# Side-chain requirements of a minibinder for a Pseudonocardia CBS-domain protein

An exposed β-strand poses a particular chemical problem. Its backbone offers hydrogen bonds to almost any partner strand, so recognition must also come from side chains that suit the surrounding charges and nonpolar patches. Here the target is a cyclic nucleotide-binding/CBS domain-containing protein from Pseudonocardia, and the binder has 77 residues. All structures and effects reported are computed predictions, not measurements.

Target sequence: MSATTTGPPRGPVPVRSVLRSPVGEVEWDRSLRDAARDLAADEIGVLLVVRRHSALGIVSERDLVAAVAAGLDPDDTIVEDAMTTEIVSVDVSAAVTTAAGVMLEAGIRHLLATRDGSPAGIVSIRDVLAAVLEEHGPGNDGNGDSPVPRGTGAA

Starting binder: MKKKSKIISDGEKVTFREVVKYLKEYEFVQVDFPSYKKAKEFVRRFKEYYKGDVKFMISFDSKTGKWPVVVMPAPKR

Modelled complex:
């Protein structure tokens, strides 16, 4: 007889449980080429742009694409001049569904997670999706419990 | 001696001159907006108005449904 589940009660999944830490950083005066190398190496897609440990903004793969489209030379452009200057954030205690709503409203795929206003990590829409899928599942293991036909109208 | 923070609950009624004045008196200034669009527009327009060393954070407060914008000094070189 399979034992009943012994895991903790289900509840809202907080951002702190899915954030990635530490936040990748790049100094404000590094070249855009250096930032591109860091982004490629880390697979995260965003870096926090800093000066003397103060976050100035975020540089993303999208910012790199925009710089190329504008004809900027990545060796002659510093990160501060190409970054997104307004950081969008949520508290680490926020539900991942709240983070998803913020991402949709702001049209972005990453948020800074903060603890008492200070950077704590990065939340990605991929991590949010994974958390939602683990909580509810896509139905791949529950086929015996669903009375409705699956997939016939989904094409 | 600077006070900790100034919170402006209706960001649509504050002027940029007032925000700059508060940045001299407080460690940071929070300006609340009813939507992300308005918060982002405030940041865009404030950056056009004020060229001093400042940084911005936009967040969402689920208790109030508001979008605070925090403006604070950025370190100089």
């Amino acid at each position: 007889m399979s034992a009943t589940t012994t895991g903790p009660p289900r509840g809202p999944v907080p951002v702190r449980s899915v954030l990635r830490s530490p936040v990748g950083e790049v100094e404000w005066d590094r070249s855009l080429r250096d930032a591109a190398r860091d982004l490629a190496a880390d697979e995260i897609g965003v870096l926090l742009v800093v000066r003397r440990h103060s976050a100035l903004g975020i540089v993303s793969e999208r910012d790199l694409v925009a710089a190329v489209a504008a004809g900027l030379d990545p060796d002659d452009t510093i990160v501060e001049d190409a970054m997104t200057t307004e950081i969008v954030s949520v508290d680490v205690s926020a539900a991942v569904t709240t983070a998803a709503g913020v991402m949709l409203e702001a049209g972005i795929r990453h948020l800074l997670a903060t603890r008492d206003g200070s950077p704590a990590g990065i939340v990605s829409i991929r991590d949010v999706l994974a958390a939602v899928l683990e909580e509810h599942g896509p139905g791949n293991d529950g086929n015996g419990d669903s009375p409705v036909p699956r997939g016939t109208g989904a094409a | 001696m600077k006070k900790k923070s100034k919170i402006i609950s209706d960001g649509e009624k504050v002027t940029f001159r007032e925000v700059v004045k508060y940045l001299k008196e407080y460690e940071f200034v929070q300006v609340d907006f009813p939507s992300y669009k308005k918060a982002k527009e405030f940041v865009r327009r404030f950056k056009e108005y004020y060229k001093g060393d400042v940084k911005f954070m936009i967040s969402f407060d689920s208790k109030t449904g508001k979008w605070p914008v925090v403006v604070m000094p950025a370190p100089k070189r």

In the starting model, binder strand 3 pairs with target Ile87 and Ser89. Binder Tyr36, Phe60 and Trp67 rest against a target helix bearing Thr98, Val102, Glu105 and Ala106, while the binder's C-terminal tail lies near target Arg51. Each candidate is built on the best design so far, called the baseline. Residues belong to the binder unless assigned to the target.

## The paired strand and its flanks

The first candidate combines Lys40 to Arg, Met57 to Leu and Ile58 to Met, and is probably far looser than the baseline in the prediction. No reliable pose emerges. Met57 originally lies against target Ser89 and Thr114, and Ile58 makes backbone hydrogen bonds to target Ile87 and Ser89. Losing its β-branched side chain, which favors strands, may unsettle that pairing.

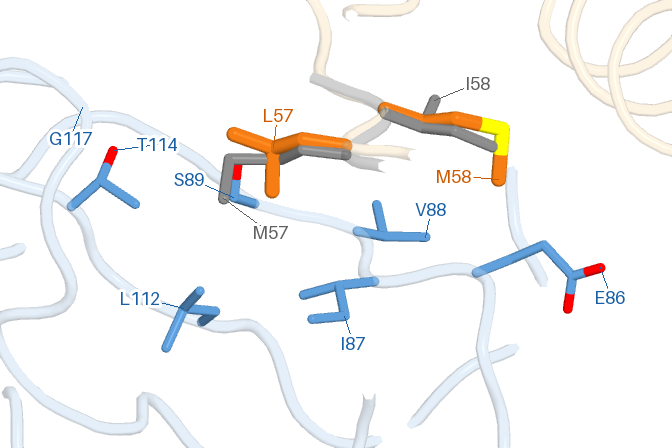
Ile58 to Met and Met57 to Leu near target Glu86, Ile87, Ser89 and Thr114, with old side chains gray, new ones orange and target residues blue. Here and below, any dashes link polar atoms that lie close in one sampled model; some don't hold up in repeat predictions, and the text doesn't count them.

The variant with Asp53 to Tyr and Trp67 to His shows much poorer predicted binding. Trp67 covers target Val102 and Glu105, whereas the smaller, more polar histidine only grazes the valine. Phe60 also leaves that valine, and Tyr53 finds no lasting partner. Uncovering the nonpolar patch is a plausible cost.

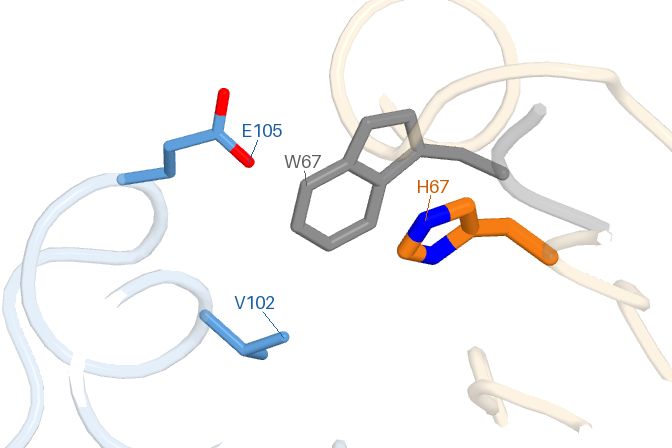
Trp67 to His beside target Val102 and Glu105.

Together, Tyr36 to Phe and Lys76 to Pro are expected to tighten binding, and both enter the baseline. Phe36 keeps the contacts with target Glu105 and Ala106 and, in this model, reaches target Val88. Pro76 settles against target Arg52 with a backbone hydrogen bond, and Asp53 gains a salt bridge to target Arg51. Proline may help by stiffening the tail and removing a positive charge near these arginines.

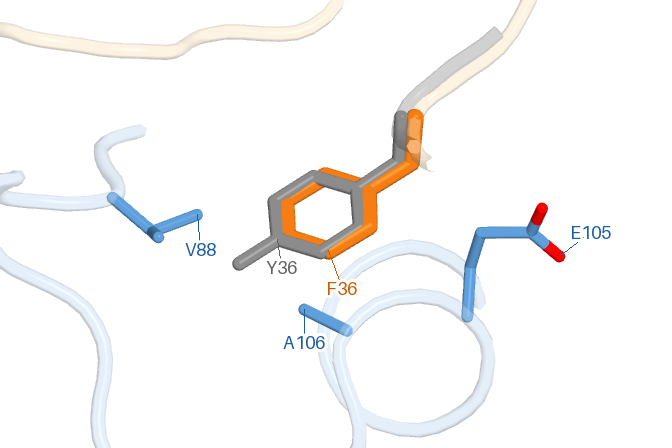
Tyr36 to Phe beside target Val88, Glu105 and Ala106.

Lys47 to Arg with Ile58 to Phe is modelled as far looser than the baseline. Arg47 loses the lysine's hydrogen bond to target Thr85 and salt bridge to target Glu86. Phe58 preserves the strand pairing and adds contact with target Val88, but Val43 and Phe56 come away from target Glu86, suggesting that the ring displaces its neighbors.

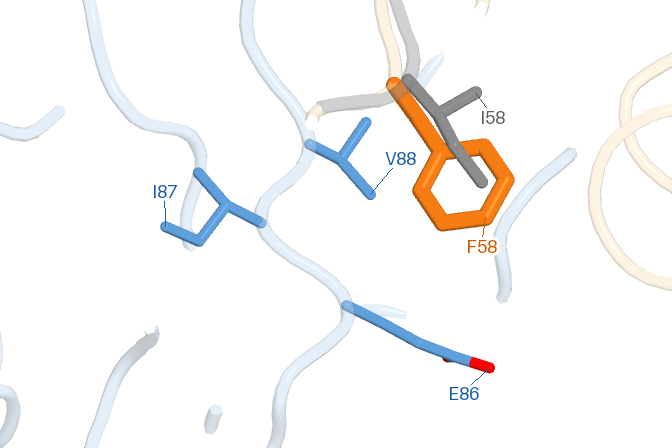
Ile58 to Phe beside target Glu86, Ile87 and Val88.

## The strand ends and the tail

The candidate with Lys55 to Arg, Phe60 to Lys and Pro75 to Ala shows poorer computed binding. Arg55 gives up a hydrogen bond to target Ser54, and Lys60 no longer covers target Thr98. Ala75 retains the backbone bond to target Arg51 but none of proline's packing against that loop region. Thinner packing at both ends of the interface may explain the decline.

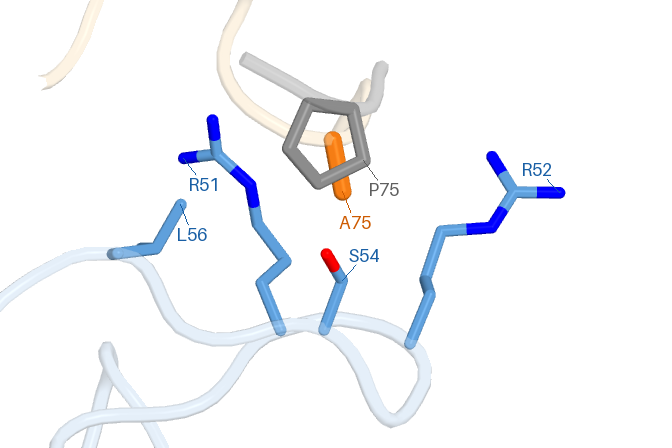
Pro75 to Ala near target Arg51, Arg52, Ser54 and Leu56.

Combining Phe36 to Val, Lys55 to Ile and Ala74 to Val is predicted to weaken binding. Val36 falls short of target Val88. Ile55 trades hydrogen bonds for nonpolar contact with target Leu56 and Ile87, and Val74 also meets that leucine. The new packing may not repay the salt bridges lost from Lys40 and Lys47 to target Glu86 and from Asp53 to target Arg51.

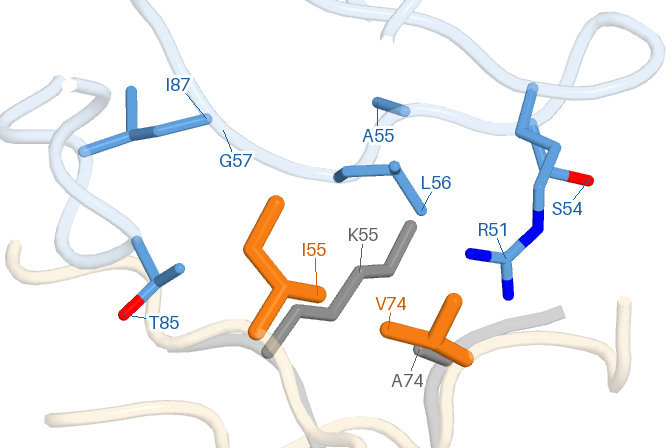
Lys55 to Ile and Ala74 to Val near target Ser54, Leu56 and Ile87.

Phe56 to Tyr, Ser59 to His and Ser62 to Glu give a probably tighter complex in the model, and all are carried forward. Tyr56 behaves much like the phenylalanine, while the two serines had scarcely reached the target. His59 now hydrogen-bonds to target Ser89 and lies across target Val90 and Asp91. Glu62 bonds to target Thr98 and the backbone of target Ala95, plausibly capping the start of that helix. Phe60 also extends the backbone pairing with target Ser89.

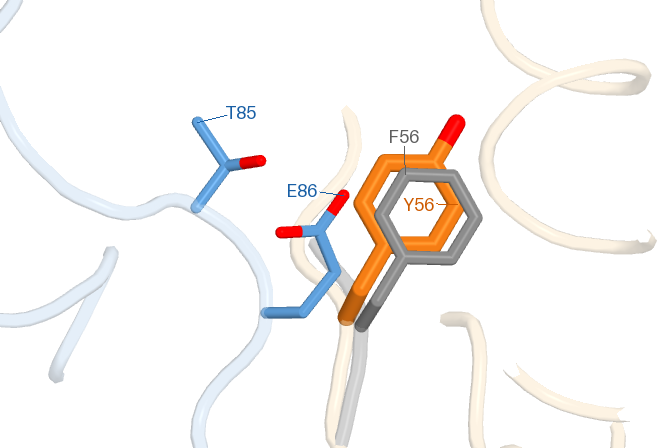
Phe56 to Tyr beside target Thr85 and Glu86.

The variant carrying Phe36 to Trp, Phe60 to Met and Arg77 to Leu shows poorer predicted binding. Trp36 touches target Val88, but Met60 loses target Thr98. Leu77 still rests on target Trp28 and Arg51, yet forfeits the salt bridge to target Glu80 and the backbone bond to target Arg52. Those polar links may outweigh the repulsion between neighboring arginines.

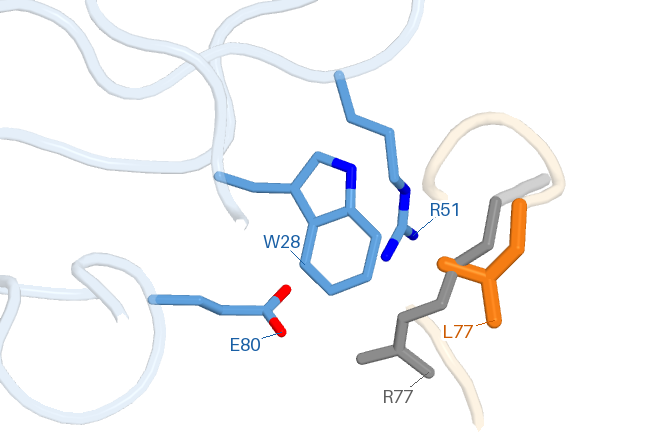
Arg77 to Leu among target Trp28, Arg51 and Glu80.

Taken together, Phe36 to Asn, Lys55 to His and Ala74 to Val are expected to bind less tightly than the baseline. Asn36 keeps the same neighbors with less nonpolar surface. His55 bonds to the backbone of target Ala55 and Leu56, and Val74 meets target Ser54 and Leu56. However, Asp53 loses its salt bridge and Pro75 its packing with target Arg51, so the added bulk may disturb the tail.

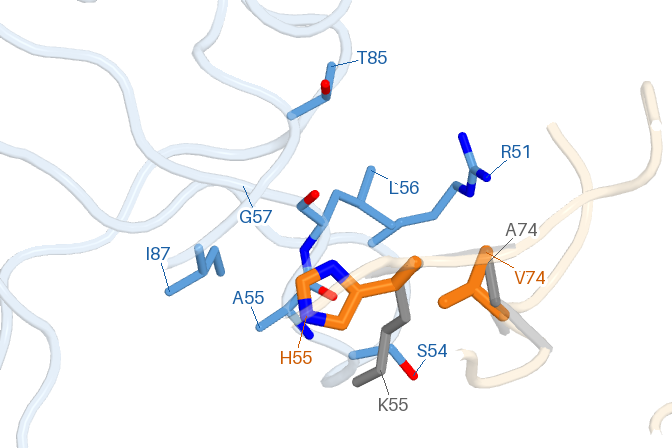
Lys55 to His and Ala74 to Val near target Ser54, Ala55, Leu56 and Ile87.

## The helical face and nearby surface

Phe36 to Glu, Phe60 to Trp and Ala74 to Val yield a candidate computed to be far looser. Its placement is too uncertain to assign contacts. Judging from the baseline, Glu36 would put a negative charge beside target Glu105, and Trp60 could crowd target Thr98 and Val102.

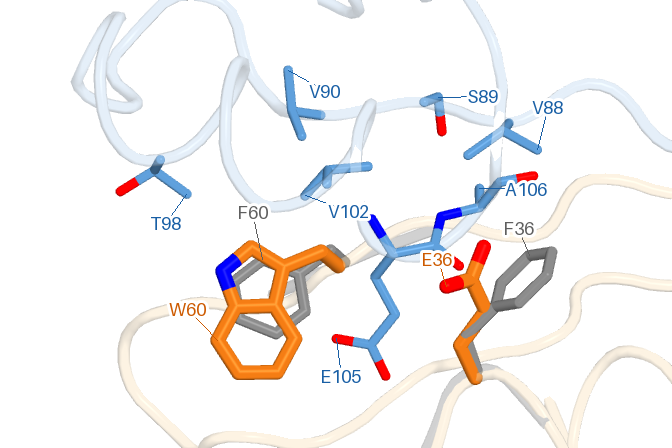
Phe60 to Trp and Phe36 to Glu, overlaid on the earlier pose near target Thr98, Val102 and Glu105.

The variant with Lys40 to Gln, Lys55 to Ala and Met72 to Lys shows better predicted binding and becomes the baseline. Gln40 drops a salt bridge to target Glu86, Ala55 loses the hydrogen bond to target Ser54, and position 72 has no persistent contact before or after. The contacts do not explain the gain.

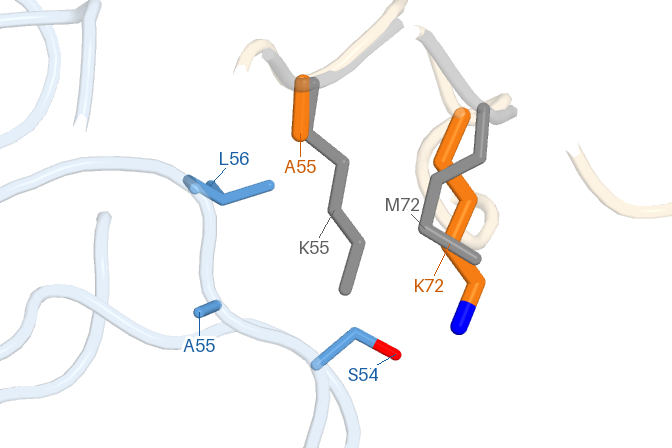
Lys55 to Ala and Met72 to Lys, with target Ser54, Ala55 and Leu56.

As a set, Phe36 to Val, Phe60 to Met and Glu62 to Asp are predicted to loosen binding. Val36 keeps its partners, while Met60 exchanges target Val102 for target Val90. Asp62 loses the glutamate's hold on target Ala94, Ala95 and Thr98. Since the charge is unchanged, reach seems to matter here.

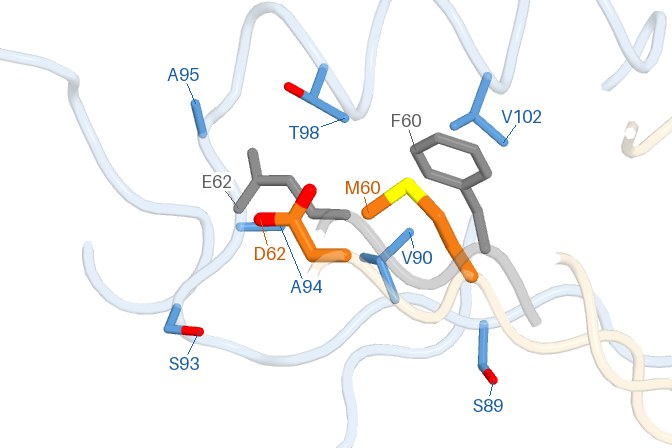
Phe60 to Met and Glu62 to Asp near target Val90, Ala95, Thr98 and Val102.

Phe36 to Arg, His59 to Ala and Phe60 to Arg are probably looser than the baseline, as modelled. Arg36 gains a salt bridge to target Glu105. Against that, Ala59 abandons histidine's hydrogen bonds and packing along the target strand, and Arg60 leaves target Thr98 while bringing charge to target Val102. The new ion pair apparently cannot compensate.

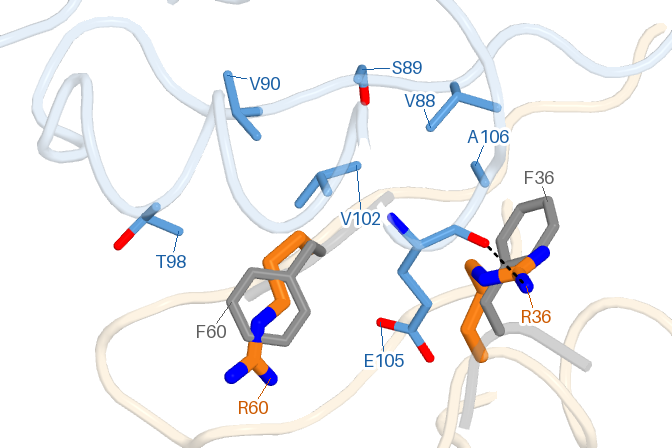
Phe60 to Arg and Phe36 to Arg near target Thr98, Val102 and Glu105.

## The charged rim and adjoining loops

The candidate with Lys47 to Glu, Ile58 to Asn and Arg77 to Glu shows much poorer computed binding, with no dependable pose. The charge reversals would turn salt bridges with target Glu86 and Glu80 into repulsions. Asparagine also favors strands less than isoleucine does, so any of these substitutions could be responsible.

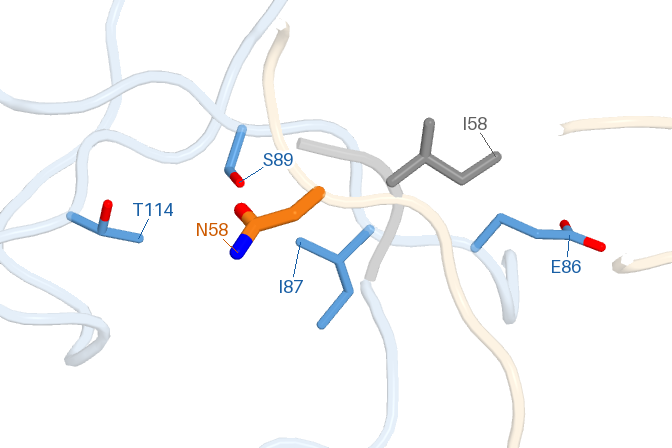
Ile58 to Asn, overlaid on the earlier pose beside target Glu86, Ile87 and Ser89.

Jointly, Phe36 to Met, Asp53 to Glu and Ala74 to Glu are expected to bind less tightly. Met36 adds contact with target Val88, and both glutamates pair with target Arg51, although Glu74 also approaches target Glu80. Meanwhile, Met57 leaves target Thr114 and Ile58 leaves target Glu86. Looser packing along the central strand may cancel the gains.

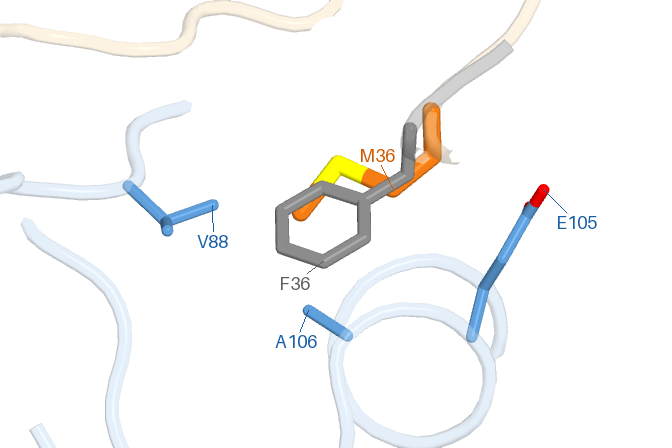
Phe36 to Met beside target Val88, Glu105 and Ala106.

Val43 to Asp, Ala74 to Phe and Pro75 to Tyr are modelled as looser than the baseline. Asp43 replaces nonpolar contact with a like charge beside target Glu86, which may explain why Lys47 loses its salt bridge there. Phe74 takes over the surface formerly covered by proline, while Tyr75 moves to target His53 and loses the backbone bond to target Arg51.

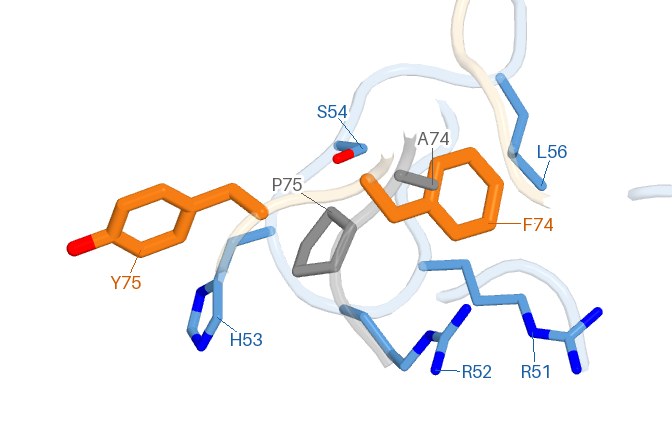
Pro75 to Tyr and Ala74 to Phe near target Arg51, Arg52, His53 and Ser54, with the old binder overlaid on the new pose.

The variant with Ala55 to Met and Pro75 to Trp shows poorer predicted binding, and the pose shifts. Met55 lies against target Ala55, Leu56 and Ile87. Trp75 leaves the target's Arg51 loop for target Ala55 and Pro119, while Pro76 loses its bond to target Arg52 and Arg77 leaves target Trp28. The larger side chains appear to reroute the tail.

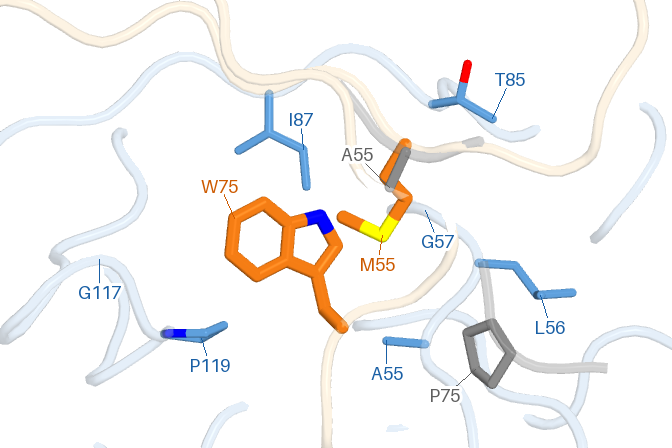
Pro75 to Trp and Ala55 to Met near target Ala55, Leu56, Ile87 and Pro119, with the old binder overlaid on the new pose.

## The interface as a whole

The best design carries Phe36, Gln40, Ala55, Tyr56, His59, Glu62, Lys72 and Pro76. It has a confidently modelled interface and is predicted to bind far better than the starting binder.

Final binder: MKKKSKIISDGEKVTFREVVKYLKEYEFVQVDFPSFKKAQEFVRRFKEYYKGDVAYMIHFDEKTGKWPVVVKPAPPR

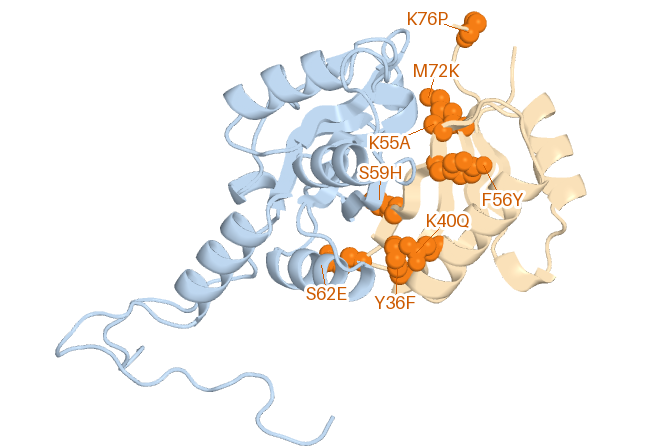
The final complex, with the target pale blue, the binder pale orange and side chains that differ from the start as orange spheres.

Because substitutions always arrive in groups, preferences at single positions remain inferences. The predictions favor a binder strand, from position 56 to 60, paired with target Ile87 and Ser89. It works best with β-branched Ile58, Met57 against target Thr114, and a hydrogen-bonding His59. The target helix suits aromatic cover from Phe36, Phe60 and Trp67, with Glu62 long enough to reach its start.

At the rim, the models favor Lys47 and nonpolar Val43 beside target Glu86, Asp53 opposite target Arg51, and Arg77 opposite target Glu80. Prolines at 75 and 76 fit the target's arginine-bearing loop, and alanine suffices at 55 and 74. They argue against replacing Ile58 or Phe60, adding bulk at 74 or 75, and introducing new acidic side chains beside the target's glutamates.